User: What surface of lactoylglutathione lyase does this nanobody cover?

Target: MVLDHIGFNVSDFPASKAFYLQALAPLGIVVAAEGDGWVMFGRPGKPQFWIGSFGGVPGPIHIAFAADNREKVRQFHEAALAAGGKDNGPPGLREHYHPNYYGAFVIGPDGHNIEAVCHAPPA

Starting nanobody: QLQLVESGGGLVQAGGSLRLSCTASGSAVLMGWFRQGPGKEREFVAVIQVAWGFTYYVDSVKGRFTISRDNAKNTLYLQMNSLKSEDTAVYYCAAFVSRGHYIKLYWGKGTRVTVSS

In silico complex, binder last:
């Protein structure tokens, strides 16, 4: 595991929290800790991704979350669109990256490109 | 560069108490404690929001542990009461610092707590 954690400020905290909570749930990513104006996502007791309203907002970034299988990539995409994200690439193969690269992309709050990706071949 | 120095770890019998301290060299928006038990991954314990004093605890320590902060000394505390063998871990002070657009995490080197039965 190369990345240990990511954390950044958001412009509309309630909207960002609602978006990530809904979009990341299919990937098994839950609230690990939270308070007024901040939330940490990851596994129970194990935060790895957090947002807060403590300062200025970064320009758009790209984050890809790992998915266990292709169905979870599809579920991520549906949930992220339902949470108000803008479609930026429907679930599907991106063979020009790798033979089994199966990804989906949604533009979330603050313009961030949020992806779920699975590298495992289909079952 | 934020530096965190923990102290207060040691050996204690089950049912006992310890108070951990962490002195910070600079400002943070959240400060807290994580712990890593033998053969386990590092896990969240408690955090305090520096500006407003709001606290959050993992369920397993609620009612037994109290996080607090002395603003004048820039020192974070963890009062650990009713200690259990499962509380045995290296306890790490953590600081979440808003740096421009990002929230960065800084770690102390840890202090060992051993709870004997």
């Amino acid at each position: 595991m190369v990345l240990d954690h990511i954390g950044f400020n958001v412009s509309d905290f309630p909207a960002s929290k609602a978006f990530y909570l809904q979009a990341l749930a299919p990937l098994g990513i839950v609230v690990a800790a939270e308070g007024d104006g901040w939330v940490m996502f990851g596994r129970p007791g194990k935060p790895q991704f957090w947002i807060g309203s403590f300062g200025g907002v970064p320009g758009p970034i790209h984050i890809a979350f790992a998915a266990d299988n292709r169905e979870k990539v599809r579920q991520f995409h549906e949930a992220a669109l339902a949470a108000g994200g803008k479609d930026n690439g429907p679930p599907g193969l991106r063979e020009h990256y790798h033979p089994n690269y199966y990804g989906a992309f949604v533009i979330g709050p603050d313009g961030h490109n949020i992806e779920a990706v699975c590298h495992a071949p289909p079952a | 560069q934020l530096q965190l120095v923990e102290s207060g770890g040691g050996l204690v019998q089950a049912g006992g108490s310890l108070r951990l301290s962490c002195t910070a060299s600079g400002s943070a928006v959240l400060m807290g404690w994580f712990r890593q038990g033998p053969g386990k991954e590092r896990e969240f314990v408690a955090v305090i929001q520096v500006a407003w004093g709001f606290t959050y605890y993992v369920d397993s320590v609620k009612g037994r542990f109290t996080i607090s902060r002395d603003n004048a000394k820039n020192t974070l505390y963890l009062q650990m009461n009713s200690l259990k063998s499962e509380d045995t871990a290296v306890y790490y002070c953590a600081a979440f610092v808003s740096r421009g657009h990002y929230i960065k995490l800084y770690w102390g080197k840890g202090t060992r707590v051993t709870v004997s039965s």

Model: It covers a stretch of beta strands and their adjoining loops. The target offers hydrophobic side chains at Trp38, Met40, Trp50 and Phe54, backbone for pairing from Gly7 to Asn9, and charges at Asp36, Arg43 and Lys46. All structures and changes in binding here are computed, not measured. Numbering is sequential along each chain and follows no antibody scheme.

User: What happens on changing the binder's glutamine 49 to asparagine?

Model: Predicted binding is reduced relative to the start. Gln49 lightly brushes the target's Asp36, Trp38 and Phe54, while the variant cannot be placed reliably. Asparagine keeps the amide but is one carbon shorter, so reach may matter. The start remains the running best.

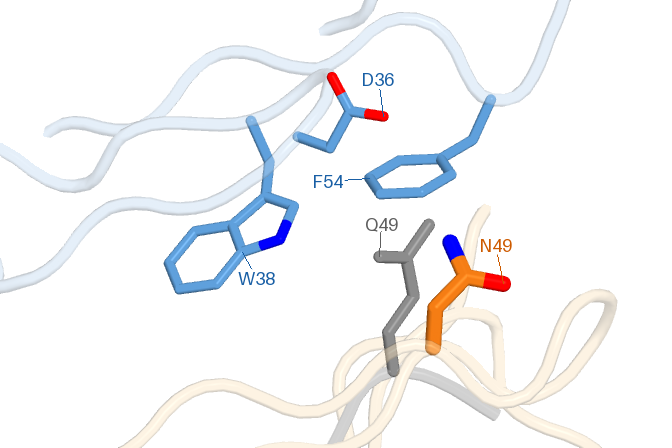
Glutamine 49 to asparagine, with the old side chain gray, the new one orange, and target Asp36, Trp38 and Phe54 blue. In every panel, a dashed line is a polar contact in that particular model; the description keeps to bonds found in a majority of the models.

User: And the binder's valine 47 to isoleucine?

Model: Predicted binding is essentially unchanged. Valine rests against target Trp38, and the larger isoleucine also reaches Met40. Binder Tyr56 shifts from target Ala33 to Gly35 and the Asp36 backbone. There seems to be room for the extra carbon but little benefit, and Val47 stays.

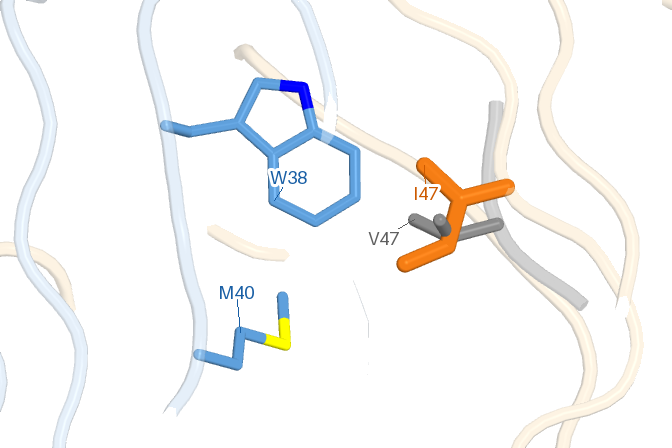
Valine 47 to isoleucine, with target Trp38 and Met40.

User: What about tyrosine 102 to tryptophan together with leucine 105 to serine?

Model: The pair is predicted to impair binding and is dropped. In the binder's long CDR3 loop, Tyr102 lies against target Phe8 and Pro58, and Leu105 against target His5 and Trp50. The variant has no dependable pose. Either added bulk at 102 or lost hydrophobic contact at 105 could be responsible.

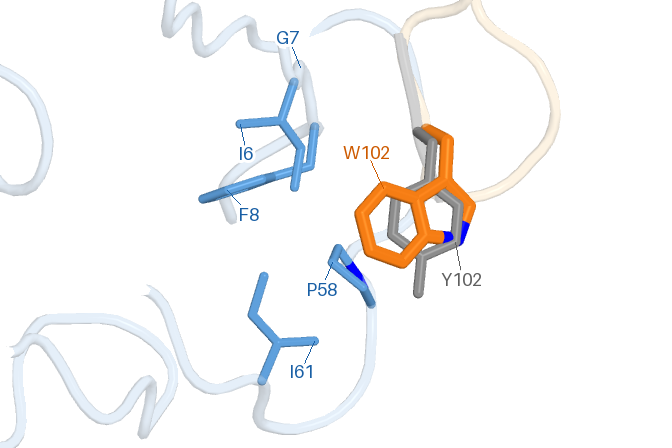
Tyrosine 102 to tryptophan, with target Ile6, Phe8, Pro58 and Ile61.

User: How does the binder fare with tyrosine 56 to threonine?

Model: It is about level by the score. The ring's contact with target Ala33 gives way to a hydrogen bond to the Glu34 backbone, and binder Ile103 loses its packing against target Gly7. The gain may offset the losses. Tyr56 is kept.

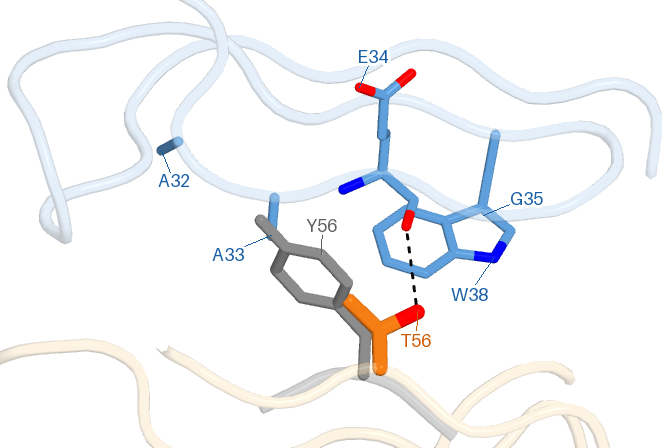
Tyrosine 56 to threonine, with target Ala33, Glu34 and Gly35.

User: Suppose a step combines the binder's phenylalanine 54 to lysine and tyrosine 102 to valine?

Model: Predicted binding is improved, and this becomes the running best. Where phenylalanine leaned on target Asp36, lysine forms a salt bridge, a more natural match for a carboxylate. Val102 gives up tyrosine's packing and only skims target Gly7, Phe8 and Asn9. Binder Tyr56 also moves from target Ala33 to Gly35 and the Asp36 backbone. The charge pair is a plausible source of the gain, but neither mutation is tested alone.

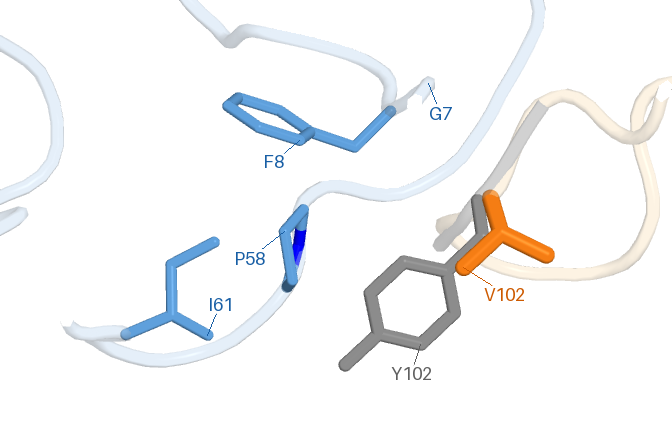
Tyrosine 102 to valine, with target Gly7, Phe8, Pro58 and Ile61.

User: What does isoleucine 103 to tryptophan do?

Model: It is predicted to impair binding severely. Binder Ile103 pairs its backbone with target Gly7, hydrogen-bonds through its backbone to Trp50, and nestles among Phe8, Asn9, Trp50, Ile51 and Phe54. No trustworthy pose emerges with tryptophan, whose double ring is probably too large for such an enclosed spot. Isoleucine stays.

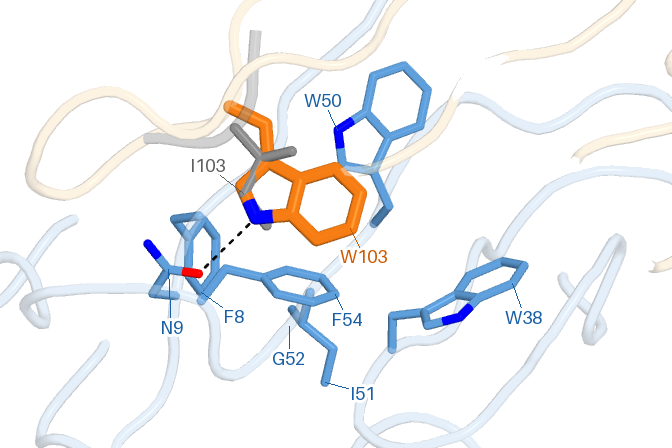
Isoleucine 103 to tryptophan, with target Phe8, Asn9, Trp50, Ile51 and Phe54.

User: And phenylalanine 96 to leucine?

Model: That variant is inferior by the score and is set aside. Binder Phe96 sits against target Met40 and Trp50, both good partners for an aromatic ring. The leucine complex is uncertain, but a smaller, nonaromatic side chain may cover this patch less well.

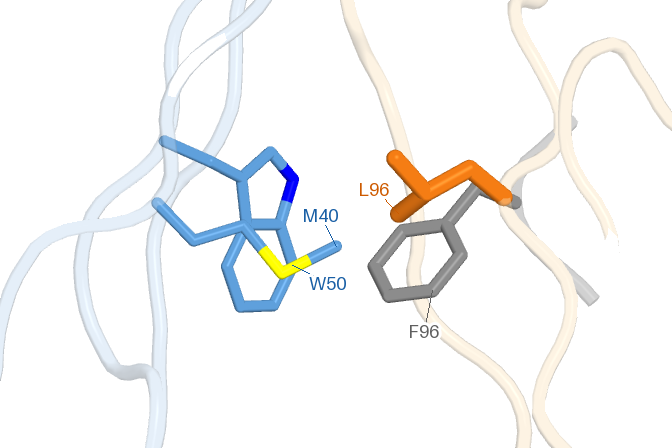
Phenylalanine 96 to leucine, with target Met40 and Trp50.

User: What comes of valine 102 to tryptophan plus leucine 105 to serine?

Model: Predicted binding is reduced, so neither is carried forward. Binder Val102 has only glancing contact with the target to lose, whereas Leu105 rests on target Trp50. That casts some suspicion on serine, but without a reliable pose or separate mutations the cause stays open.

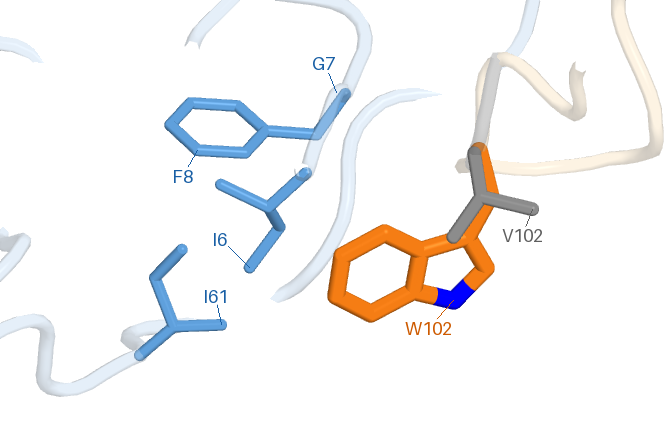
Valine 102 to tryptophan, with target Ile6, Gly7, Phe8 and Ile61.

User: How about valine 102 to proline?

Model: Predicted binding is greatly reduced, and valine stays. Its faint contacts with target Gly7 to Asn9 hardly explain so large a loss, and the variant's placement is unresolved. Proline restricts the backbone, so it may distort the loop where binder residues 101 and 103 pair with the target strand.

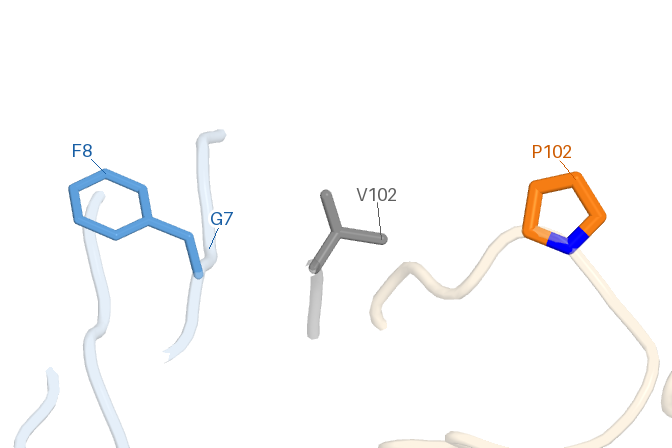
Valine 102 to proline, laid onto the earlier design's pose, with target Gly7 and Phe8.

User: What is the effect of serine 98 to tyrosine?

Model: The variant is far inferior by the score and is not kept. Binder Ser98 hydrogen-bonds to target Asn9 and touches target Phe54. Tyrosine yields no convincing complex; its ring probably crowds this space and carries the hydroxyl too far out for the same bond.

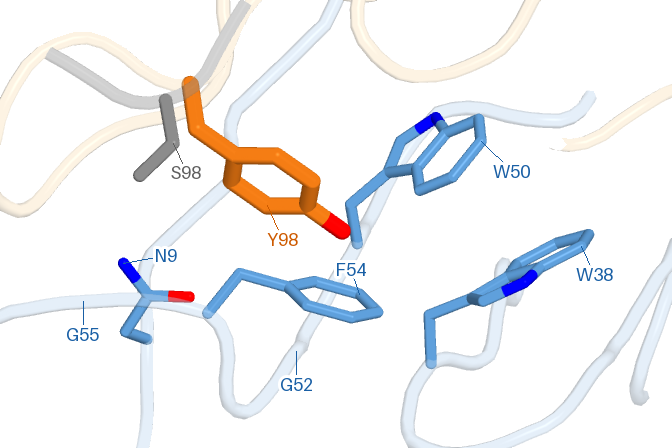
Serine 98 to tyrosine, with target Asn9, Trp38, Trp50 and Phe54.

User: And histidine 101 to glycine?

Model: This mutation is predicted to improve binding and joins the running best. Histidine's contacts with target Val57 and Pro58 disappear, but the backbone hydrogen bond to Asn9 survives, and binder Phe44 gains packing against target Gly45. The contacts alone do not explain the gain. Glycine's flexibility may let the loop meet the target strand with less strain.

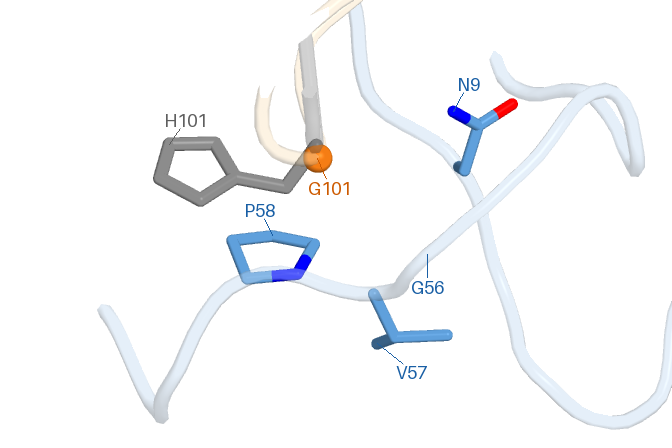
Histidine 101 to glycine, with target Asn9, Gly56, Val57 and Pro58.

User: What follows from tyrosine 56 to leucine?

Model: Predicted binding is sharply reduced, so tyrosine stays. In the running best, binder Tyr56 lies against target Glu34; with leucine, the pose is in doubt. Since threonine is tolerated in an earlier step, this site may prefer a side chain with a hydroxyl to a purely hydrophobic one.

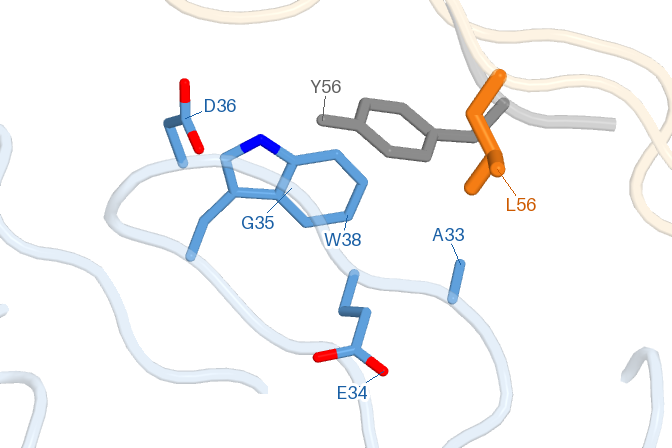
Tyrosine 56 to leucine, with target Ala33, Glu34, Gly35 and Asp36.

User: What about the binder's tryptophan 52 to lysine?

Model: It is superior by the score and gives the new running best. Trp52 has no consistent contact with the target, and Lys52 only grazes target Asp36, without a salt bridge. Positive charge near that acid may help, as may removing a large, unused ring, but the contacts establish neither.

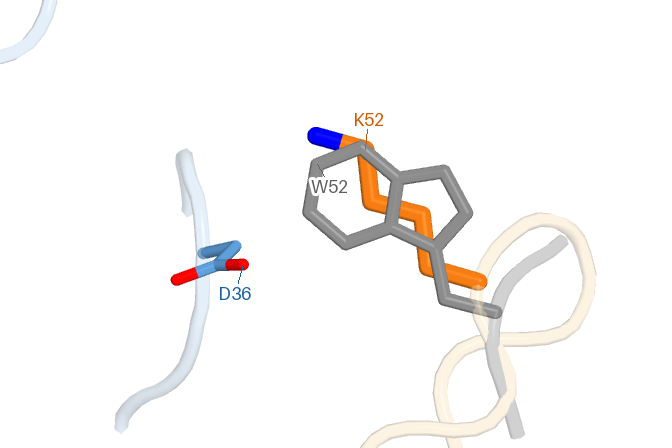
Tryptophan 52 to lysine, with target Asp36.

User: How does serine 98 to tyrosine fare in this background?

Model: It is again predicted to impair binding strongly. Binder Ser98 still bonds to target Asn9, and the tyrosine variant again lacks a credible pose. The repeat suggests a local problem of fit that the mutations at 52 and 101 do not relieve. Serine remains.

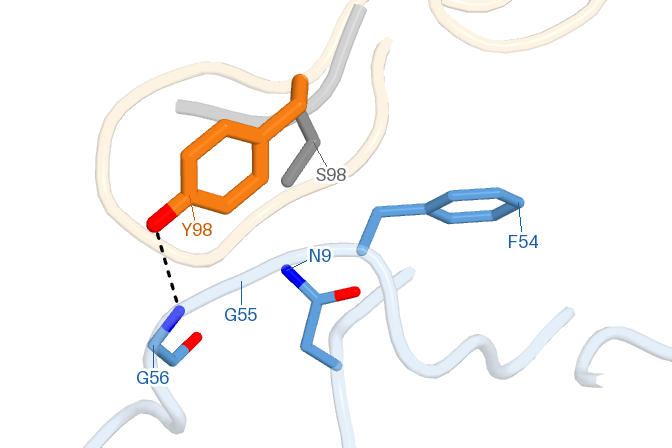
Serine 98 to tyrosine, with target Asn9, Phe54, Gly55 and Gly56.

User: And serine 98 to alanine?

Model: Predicted binding is reduced, though less than with tyrosine. Alanine fits against target Phe54 but has no hydroxyl to offer Asn9. Together these steps suggest that both small size and the hydrogen bond matter, and the binder keeps Ser98.

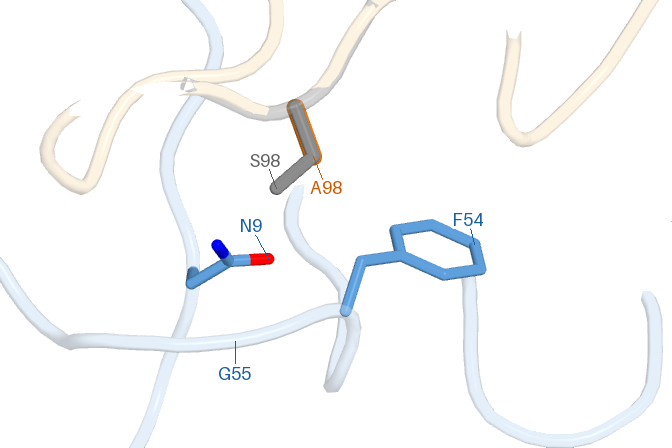
Serine 98 to alanine, with target Asn9, Phe54 and Gly55.

User: What does leucine 105 to aspartate do?

Model: It is inferior by the score, so leucine stays. Aspartate keeps contact with target His5 and Trp50 and adds a hydrogen bond to His5. Binder Tyr56 trades target Ala33 for Gly35, Trp38 and the Asp36 backbone. The cost of stripping water from a carboxylate beside Trp50 probably outweighs these additions.

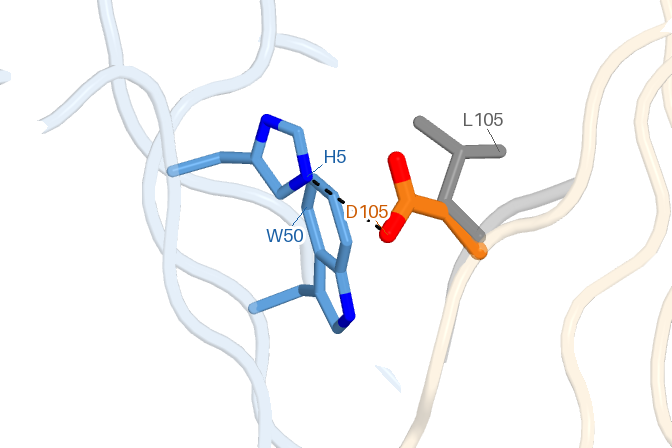
Leucine 105 to aspartate, with target His5 and Trp50.

User: And valine 102 to tryptophan alone?

Model: Predicted binding is improved, making this the running best. Where valine skims the strand, tryptophan settles against target Ile6, Phe8, Pro58 and Ile61, apparently filling a hydrophobic hollow. Binder Phe44 also gains contact with target Pro47. This points to serine at 105 as the liability in the earlier pairs, although binder positions 52 and 101 now differ too.

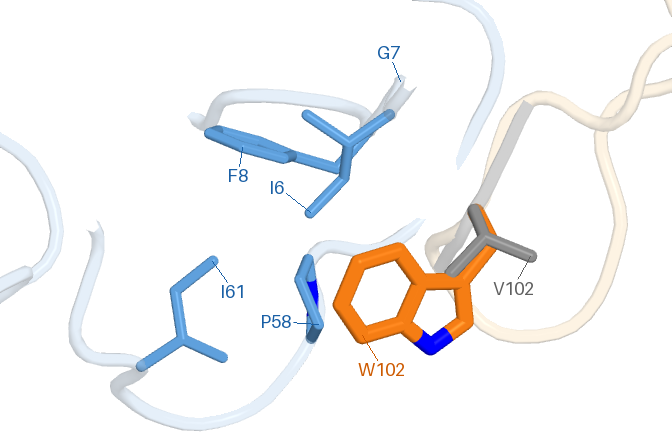
Valine 102 to tryptophan, with target Ile6, Phe8, Pro58 and Ile61.

User: Which design ranks highest overall?

Model: The one from that step: QLQLVESGGGLVQAGGSLRLSCTASGSAVLMGWFRQGPGKEREFVAVIQVAKGKTYYVDSVKGRFTISRDNAKNTLYLQMNSLKSEDTAVYYCAAFVSRGGWIKLYWGKGTRVTVSS

It is far superior to the start by the score, and its interface is predicted with confidence. It carries tryptophan 52 to lysine, phenylalanine 54 to lysine, histidine 101 to glycine and tyrosine 102 to tryptophan.

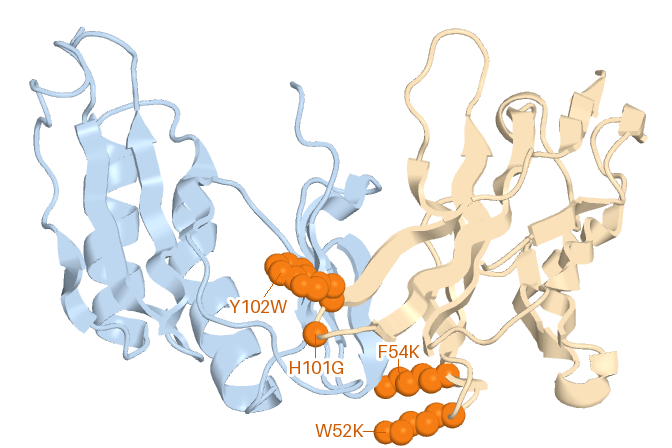
The final complex, with the target pale blue, the binder pale orange and side chains that differ from the start as orange spheres.

User: What does this target want from a binder?

Model: The predictions favor a loop that pairs with the target's strand, through the backbones of binder Gly101 and Ile103 against target Asn9 and Gly7. Around it they favor hydrophobic side chains sized to their sites: tryptophan at 102 beside target Phe8 and Ile61, isoleucine in the enclosed space at 103, and Phe96 and Leu105 against target Trp50.

Among the binder's polar positions, they favor serine at 98 for target Asn9, tyrosine or threonine at 56, and glutamine at 49, which in the final model hydrogen-bonds to target Trp38 and the Asp36 backbone. Lysines at 52 and 54 appear to suit Asp36, though the mutation at 54 is never isolated. Binder Glu41 and Phe44 engage the target from Arg43 to Pro47, but no step tests them.

The predictions argue against large rings at binder positions 98 and 103, proline at 102, leucine at 56 or 96, and aspartate or probably serine at 105. An added hydrogen bond is no assurance of better predicted binding when the side chain is a poor match for its surroundings.